Binding a YCII-related domain with an antibody Fv

How does an antibody grip a surface where charged and oily side chains lie side by side? This site on a YCII-related domain-containing protein from Bacillales is largely helical and mixes glutamates and arginines with leucines and prolines. Covering nonpolar groups is generally favorable, but covering charges strips them of water.

Target sequence: MAYFAAILEMQDESKNLTYRPHHLEYLEQLGKEGKVFAKGPFGDGSGGMVIYIADNVEKAKQLAENDPYVQEGVRKLDLREWKLQLVQA

Starting Fv: VH: QVQLVQSGAEVKKPGASVKVSCKASGYTFTTYDMNWVRQAPGQGLEWMGEIYPSSGFAYYDEKFQGRVTMTRDTSISTAYMELSRLRSDDTAVYYCARTEYDGYSDFDYWGQGTTVTVSS VL: DIQMTQSPSFLSASVGDRVTITCRASQSISSFLAWYQQKPEKAPKRLIYKADNLDSGVPSRFSGSGSGTEFTLTISSLQPEDFATYYCQQSQYLPFTFGQGTKLEIK

Folding the sequences together gives this model.
Amino acid sequence: MAYFAAILEMQDESKNLTYRPHHLEYLEQLGKEGKVFAKGPFGDGSGGMVIYIADNVEKAKQLAENDPYVQEGVRKLDLREWKLQLVQA
Amino acid sequence: QVQLVQSGAEVKKPGASVKVSCKASGYTFTTYDMNWVRQAPGQGLEWMGEIYPSSGFAYYDEKFQGRVTMTRDTSISTAYMELSRLRSDDTAVYYCARTEYDGYSDFDYWGQGTTVTVSS
Amino acid sequence: DIQMTQSPSFLSASVGDRVTITCRASQSISSFLAWYQQKPEKAPKRLIYKADNLDSGVPSRFSGSGSGTEFTLTISSLQPEDFATYYCQQSQYLPFTFGQGTKLEIK
Repeated sequence: MAYFAAILEMQDESKNLTYRPHHLEYLEQLGKEGKVFAKGPFGDGSGGMVIYIADNVEKAKQLAENDPYVQEGVRKLDLREWKLQLVQA
Repeated sequence: QVQLVQSGAEVKKPGASVKVSCKASGYTFTTYDMNWVRQAPGQGLEWMGEIYPSSGFAYYDEKFQGRVTMTRDTSISTAYMELSRLRSDDTAVYYCARTEYDGYSDFDYWGQGTTVTVSS
Repeated sequence: DIQMTQSPSFLSASVGDRVTITCRASQSISSFLAWYQQKPEKAPKRLIYKADNLDSGVPSRFSGSGSGTEFTLTISSLQPEDFATYYCQQSQYLPFTFGQGTKLEIK
């Protein structure tokens, strides 16, 4: 079990509204399966990020590339393993 | 406090243009999309389009394509909708309404509305 | 375009009544539906998002349900301030479309 940061940089704004509901449904389903740790848009409007939970990078890549935003060329994917360390408040 | 304050009522002749402004406050302007929705007298609500404030990209409903232009000025947190070649059936209240970027595309805050009257 | 049909178009009811308003989509919109309340001379106000999530500050007498093509807004015990026009709105497909409205009047 590892964490993977998928940065979704805006690539084709003309497609974003069309695929937004499909992207949200995809992440909701994966969240129910315990495969999404967190998600959200960047504050500057340049895109967003999804934190996937997967056994290895190959499985994380399958999850990230199946995102409708990635499949339809709406967003550019930058996927990296993230060695998560939670900071206690 | 999230607040969307629109420009005042307009009276126009057919064939003219109107530009409505929507000044946002109480949030980071570029983290929410801005939508324009109109309501003719005694009628329901009609979505016109959405502008992405970070880039200025706008998506228009096909019914308004070619007559509507949506813009923004991020330095003053203000969105604009301009409708050209006005007809009498463009008489309506025009609302700006925001939605979360990458949200469910429904509208959590609305401006007070701008009445546009198109008459001969 | 997705057609959103509300029923009834008019509803006359008394304070304390339970009221149900239905919204039907011409094809499945999953749960991408919102409900708005609009009072005369005022902007719409969101009540419900994603079919069944109550917006912050909206009284708990309001509830939403449904998915796919059939959705309901329920007011469990009608209050004087609830007399308004109610709209559903879908956001699964472009263009985003609204129902024709349901005007709720005092009996």

All structures and shifts in binding described here are computed, and none has been checked by experiment. Binder residues are marked HC (heavy chain) or LC (light chain), and unmarked residues are the target's. Numbering runs sequentially along each chain. Each variant is built from and compared with the incumbent, the best design so far.

1. What does HC T31S do in CDR-H1? The modelled interaction stays about the same, and the starting design remains the incumbent. Threonine rests against Gly43, while serine keeps that contact and adds hydrogen bonding to its backbone, without evident benefit.

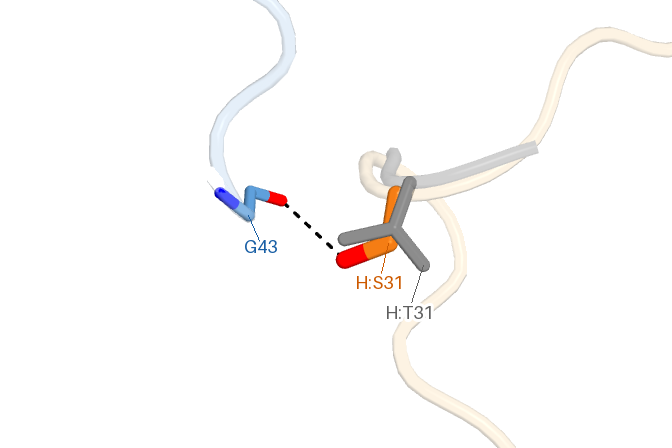
HC T31S beside Gly43, with the old side chain gray, the new one orange and the target blue. Throughout, dashed lines are the polar contacts of just the one model drawn; the description keeps to bonds found in a majority of the models.

2. How do HC S55K and HC Y101F fare together? The modelled interaction hardly changes, so neither is kept. Lysine in CDR-H2 touches Glu13 without serine's hydrogen bond. Phenylalanine in CDR-H3 still lies against Met10, Pro41, Gly45 and Gly47 but lacks the hydroxyl that bonds to Arg75. Neither hydrogen bond seems essential in this pairing.

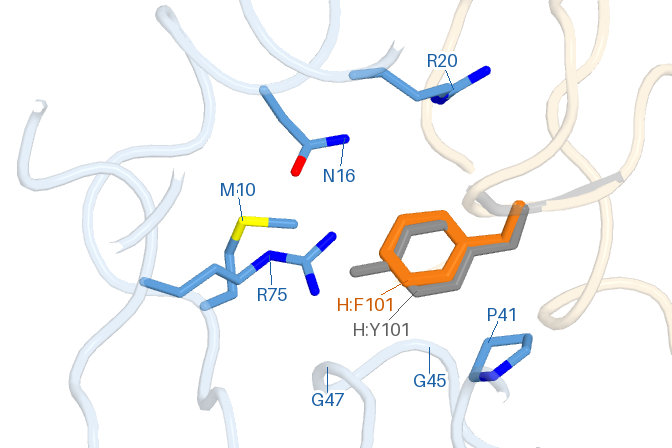
HC Y101F among Met10, Pro41, Gly45, Gly47 and Arg75.

3. What follows from HC E100D, LC F32Y and LC S91A? The modelled interaction gets far weaker, and the incumbent stays. LC Phe32 ordinarily covers Pro21, Leu24 and Glu25, while HC Glu100 only grazes Arg20 and LC Ser91 grazes Pro21. The variant cannot be placed reliably on the target, so the cause is unknown.

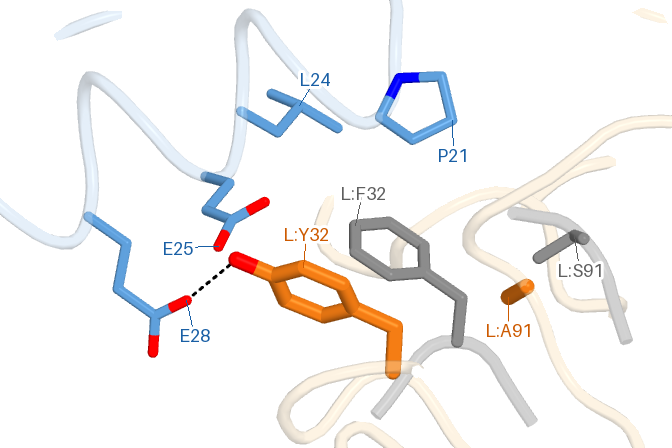
LC F32Y and LC S91A with Pro21, Leu24, Glu25 and Glu28.

4. What about HC S55G, HC Y59F and LC L94M? This set is dropped, as the modelled interaction becomes much weaker. In the incumbent, HC Ser55 hydrogen-bonds to Glu13, and HC Tyr59 and LC Leu94 both meet Leu17. Disturbing that helix's partners may be costly, but the variant's position is too uncertain to tell.

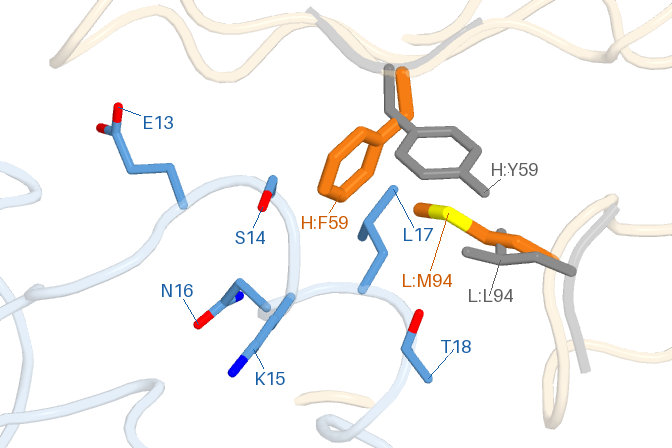
HC Y59F and LC L94M, overlaid on the earlier design's pose, near Glu13, Ser14, Leu17 and Thr18.

5. Where do HC D33N, LC F32W and LC L94P lead? The modelled interaction ends up roughly level, and the incumbent stands. Asparagine gives up the salt bridge to Arg20, tryptophan leaves the Pro21, Leu24 and Glu25 patch to skim Glu28, and proline still meets Leu17. New hydrogen bonds elsewhere, including HC Thr30 to the Gly43 backbone and HC Ser54 to the Gly45 backbone, may offset the losses.

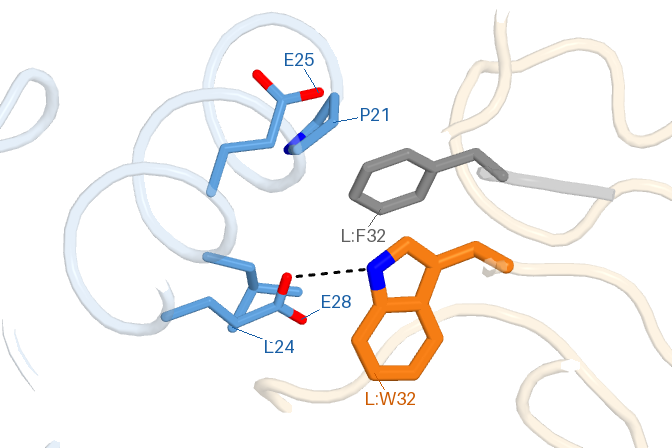
LC F32W with Pro21, Leu24, Glu25 and Glu28.

6. What does LC Q92M do in CDR-L3? The modelled interaction gets stronger, making this variant the incumbent. Both glutamine and methionine only brush Pro21, His22 and Glu25, so the contacts do not explain the gain. A flexible, nonpolar side chain may simply be easier to take out of water here than an amide.

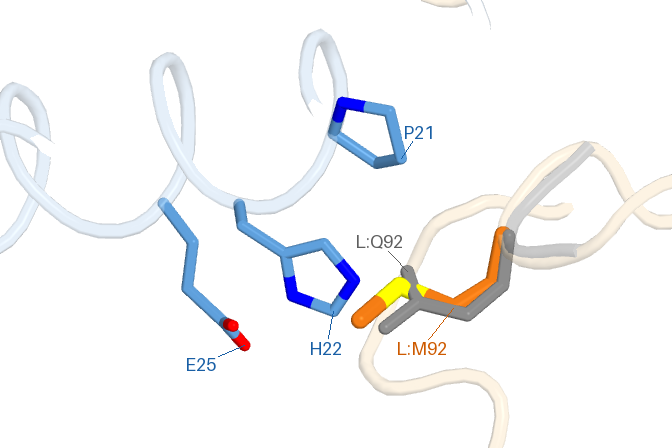
LC Q92M beside Pro21, His22 and Glu25.

7. And LC S91I, next door? It weakens the modelled interaction and is set aside. Isoleucine, like serine, scarcely reaches Pro21. The target contacts offer no explanation, though a branched side chain might crowd the binder's own loops.

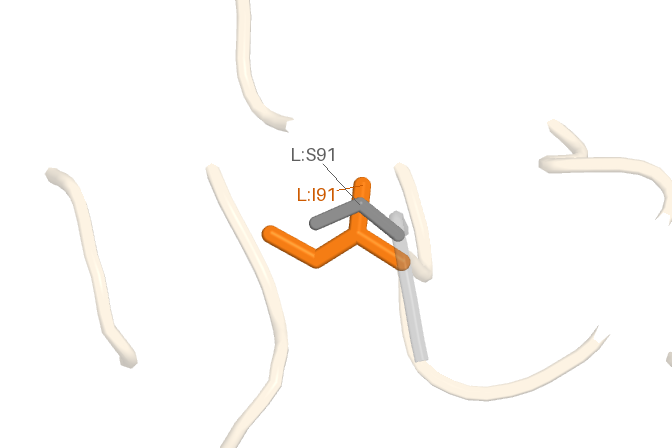
LC S91I, with no target residue near enough to be drawn.

8. What comes of HC S54G with HC D102E? The modelled interaction strengthens, and both replacements are carried forward. Glutamate in CDR-H3 preserves aspartate's salt bridges to Arg20 and Arg75 and its hydrogen bond to Tyr69, while also bonding to Asn16 and lying against Arg20 and Pro41. Glycine drops faint contacts with Asp44 and Gly45. Elsewhere, HC Tyr52 lets go of Asn16 and LC Met92 settles against His22. Glutamate's longer reach is a plausible cause, though the pair is not separated.

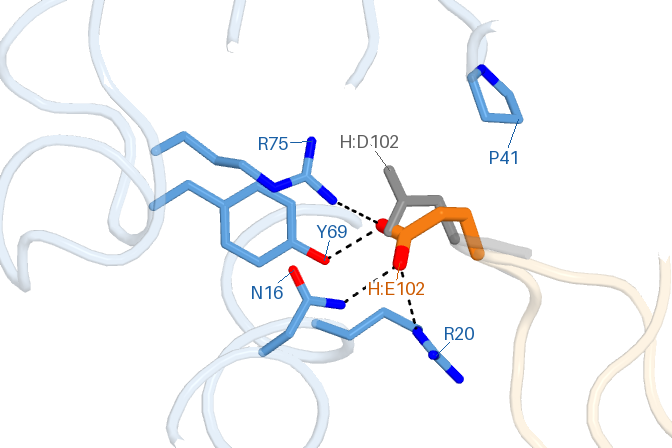
HC D102E among Asn16, Arg20, Pro41, Tyr69 and Arg75.

9. How does the design respond to HC F57R and LC L94H? Its modelled interaction gets far weaker, so the incumbent is retained. The replacements put polar groups where HC Phe57 covers Glu13 and Ser14 and where LC Leu94 meets Leu17. No trustworthy arrangement of the complex emerges, and neither replacement can be singled out.

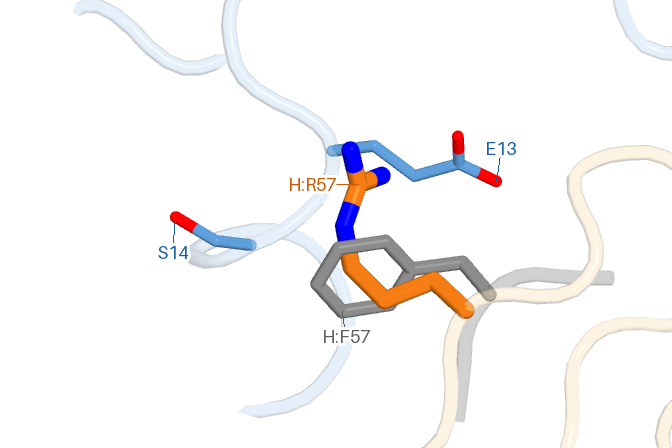
HC F57R, overlaid on the earlier design's pose, beside Glu13 and Ser14.

10. What is the effect of HC E50W alone? The modelled interaction weakens greatly, and glutamate stays. At this CDR-H2 position, glutamate both touches Leu17 and forms a salt bridge with Arg20, whereas tryptophan keeps only the Leu17 contact. HC Tyr59 also loses its hydrogen bonds to the Glu13 and Leu17 backbones. Lost charge pairing and added bulk probably both contribute.

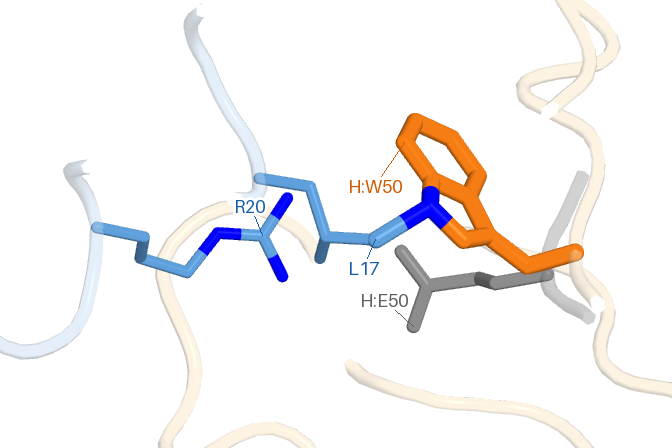
HC E50W with Leu17 and Arg20.

11. What happens with LC M92A? The modelled interaction gets weaker, so methionine is kept. In the current incumbent it lies against Pro21 and His22, while alanine barely reaches Pro21. Together with the glutamine comparison, this suggests that both length and nonpolar character matter here.

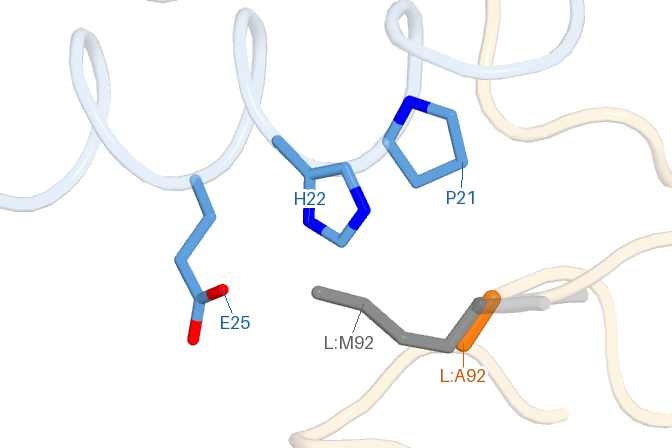
LC M92A beside Pro21, His22 and Glu25.

12. How do HC D33P and HC F57H play out? They leave the modelled interaction far weaker and are discarded. Proline removes the CDR-H1 salt bridge to Arg20, and HC Glu102 loses its own bridge to that arginine. Histidine holds Glu13 but not Ser14. Since the variant with HC Asn33 is tolerated, losing aspartate's charge may not be the whole cause, and proline may distort the loop.

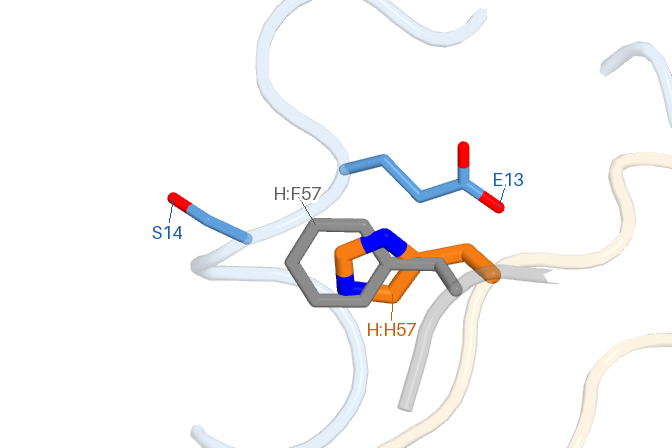
HC F57H beside Glu13 and Ser14.

13. What do LC S91G and LC F96H bring to CDR-L3? A weaker modelled interaction results, and the incumbent continues. Glycine, like serine, only skims Pro21, but histidine loses most of phenylalanine's contact with Leu17. The HC Glu102 salt bridge to Arg20 and the LC Met92 contact with His22 also disappear, so the cost may be spread across the interface.

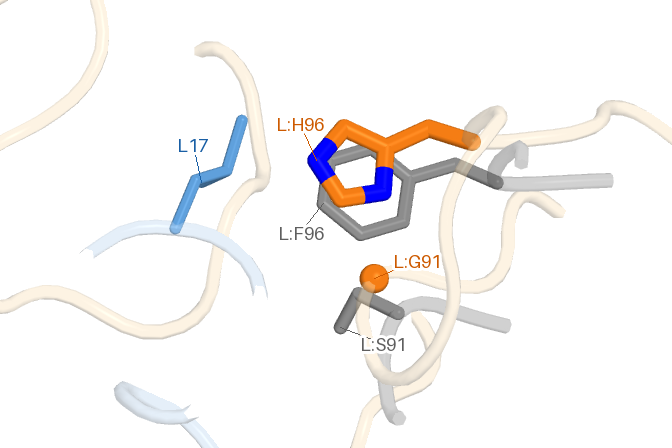
LC F96H and LC S91G near Leu17.

14. What if HC Y59S, HC E102W and LC S30K are combined? The modelled interaction gets weaker, and none is adopted. Tryptophan makes broad contact, including Leu8, His23, Pro41 and Tyr69, but cannot form salt bridges with Arg20 and Arg75. Serine loses most of tyrosine's hold on Glu13, Ser14 and Leu17, and lysine touches Glu25 without the former hydrogen bond. The added surface apparently fails to repay these losses.

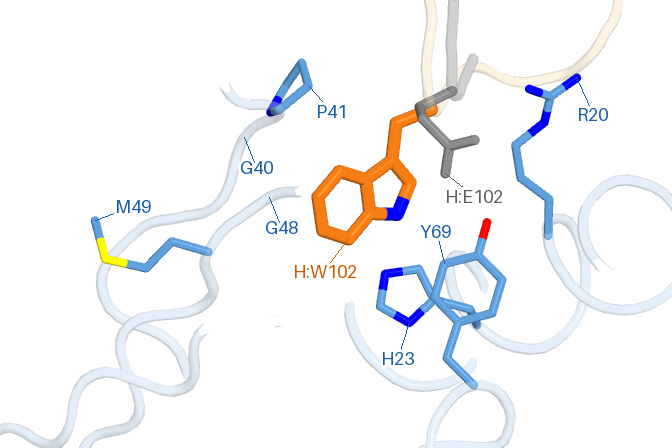
HC E102W among Arg20, His23, Gly40, Pro41 and Tyr69.

15. How does LC S30R fare in CDR-L1? It makes the modelled interaction weaker, and serine remains. Serine's hydrogen bond to Glu25 becomes a salt bridge, so the contacts alone do not account for the result. Fixing a long, flexible side chain in place and displacing water may cost more than the ion pair returns.

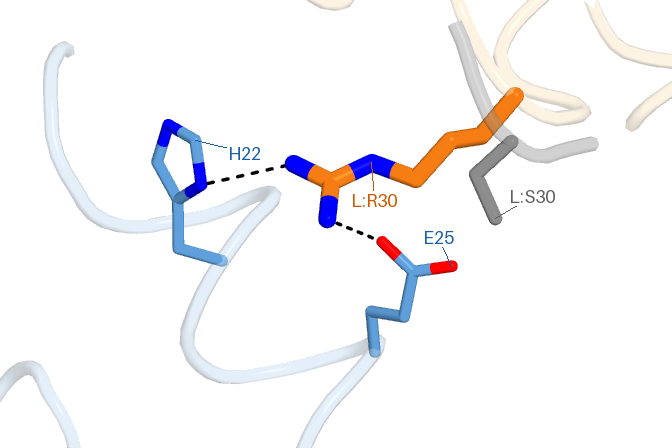
LC S30R with His22 and Glu25.

16. What results from HC T31S, HC F57V and HC T99S? The modelled interaction gets stronger, and all three enter the incumbent. Valine keeps phenylalanine's contact with Glu13 but releases Ser14, and neither new serine steadily touches the target. LC Leu94 gains contact with Thr18, while HC Tyr59 loses its bond to the Leu17 backbone. Smaller side chains may let the loops settle differently, but the contacts identify no clear cause.

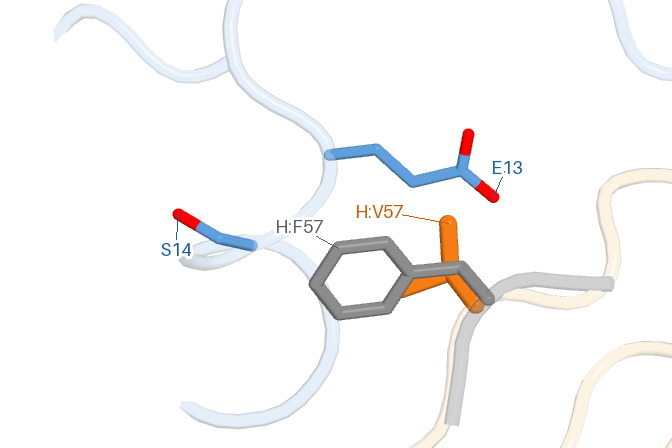
HC F57V beside Glu13 and Ser14.

17. What do HC Y101H and HC E102D do in CDR-H3? They weaken the modelled interaction, leaving the incumbent in place. By now tyrosine lies against Pro41 and Gly45 and bonds to the Gly45 backbone, whereas histidine only brushes both. Aspartate here keeps all of glutamate's partners. That points tentatively to the loss of tyrosine, and it cautions against crediting glutamate's length too firmly.

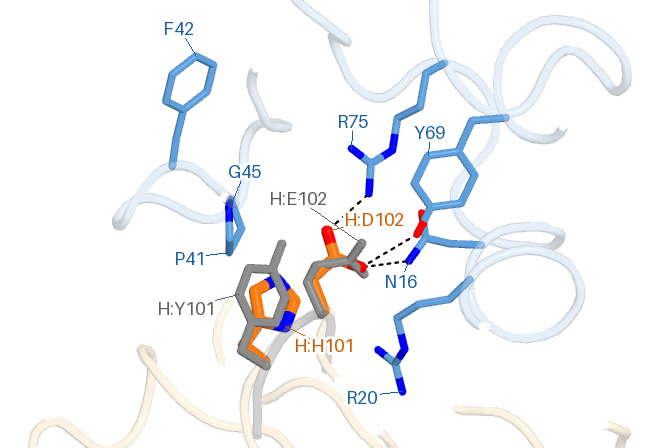
HC E102D and HC Y101H among Asn16, Arg20, Pro41, Gly45, Tyr69 and Arg75.

18. How does HC V57K with LC K50Y compare? The modelled interaction is essentially unchanged, and neither is taken up. The new HC lysine touches Glu13 and, unlike valine, Ser14. In CDR-L2, tyrosine rests on Glu28 in place of a salt bridge. The effects may be small or may cancel.

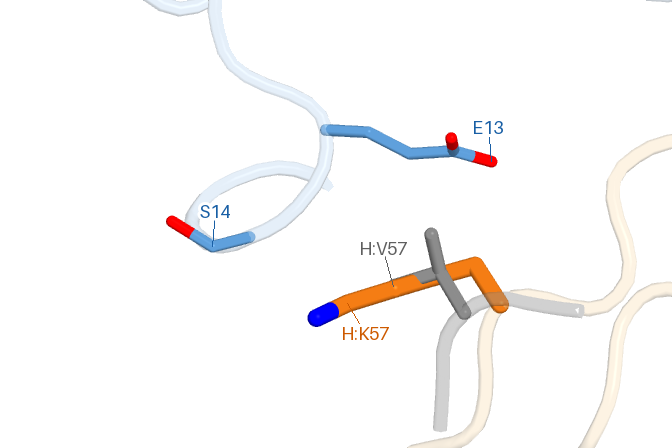
HC V57K beside Glu13 and Ser14.

The best design is variant 16, which carries HC T31S, S54G, F57V, T99S and D102E, plus LC Q92M. Its modelled interaction is far stronger than the starting design's, and its interface is predicted with confidence.

Final Fv: VH: QVQLVQSGAEVKKPGASVKVSCKASGYTFTSYDMNWVRQAPGQGLEWMGEIYPGSGVAYYDEKFQGRVTMTRDTSISTAYMELSRLRSDDTAVYYCARSEYEGYSDFDYWGQGTTVTVSS VL: DIQMTQSPSFLSASVGDRVTITCRASQSISSFLAWYQQKPEKAPKRLIYKADNLDSGVPSRFSGSGSGTEFTLTISSLQPEDFATYYCQQSMYLPFTFGQGTKLEIK

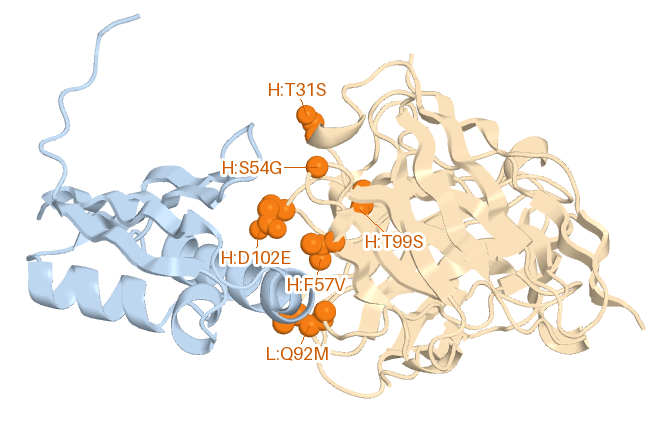
The whole final complex, with the target pale blue, the binder pale orange and side chains that differ from the start as orange spheres.

What does this target want from a binder? The predictions favor acidic side chains around Arg20: HC Asp33, HC Glu50 and HC Glu102, the last also pairing with Arg75. Of these, HC Asp33 can give way to asparagine in at least one combination. Around Leu17 they favor aromatic or nonpolar cover from HC Tyr59, LC Leu94 and LC Phe96. Around Pro21 they favor LC Phe32 and a long, nonpolar residue such as methionine at LC 92, the only gain traced to a single replacement. Tyrosine, or perhaps phenylalanine, suits HC 101 against Pro41 and Gly45, and valine suffices at HC 57.

The predictions also favor keeping serine at LC 30 and LC 91. They argue against arginine at LC 30, isoleucine at LC 91, alanine at LC 92 and tryptophan at HC 50. Less certainly, because these come with other replacements, they disfavor proline at HC 33, tryptophan at HC 102 and histidine beside Leu17 or at HC 101.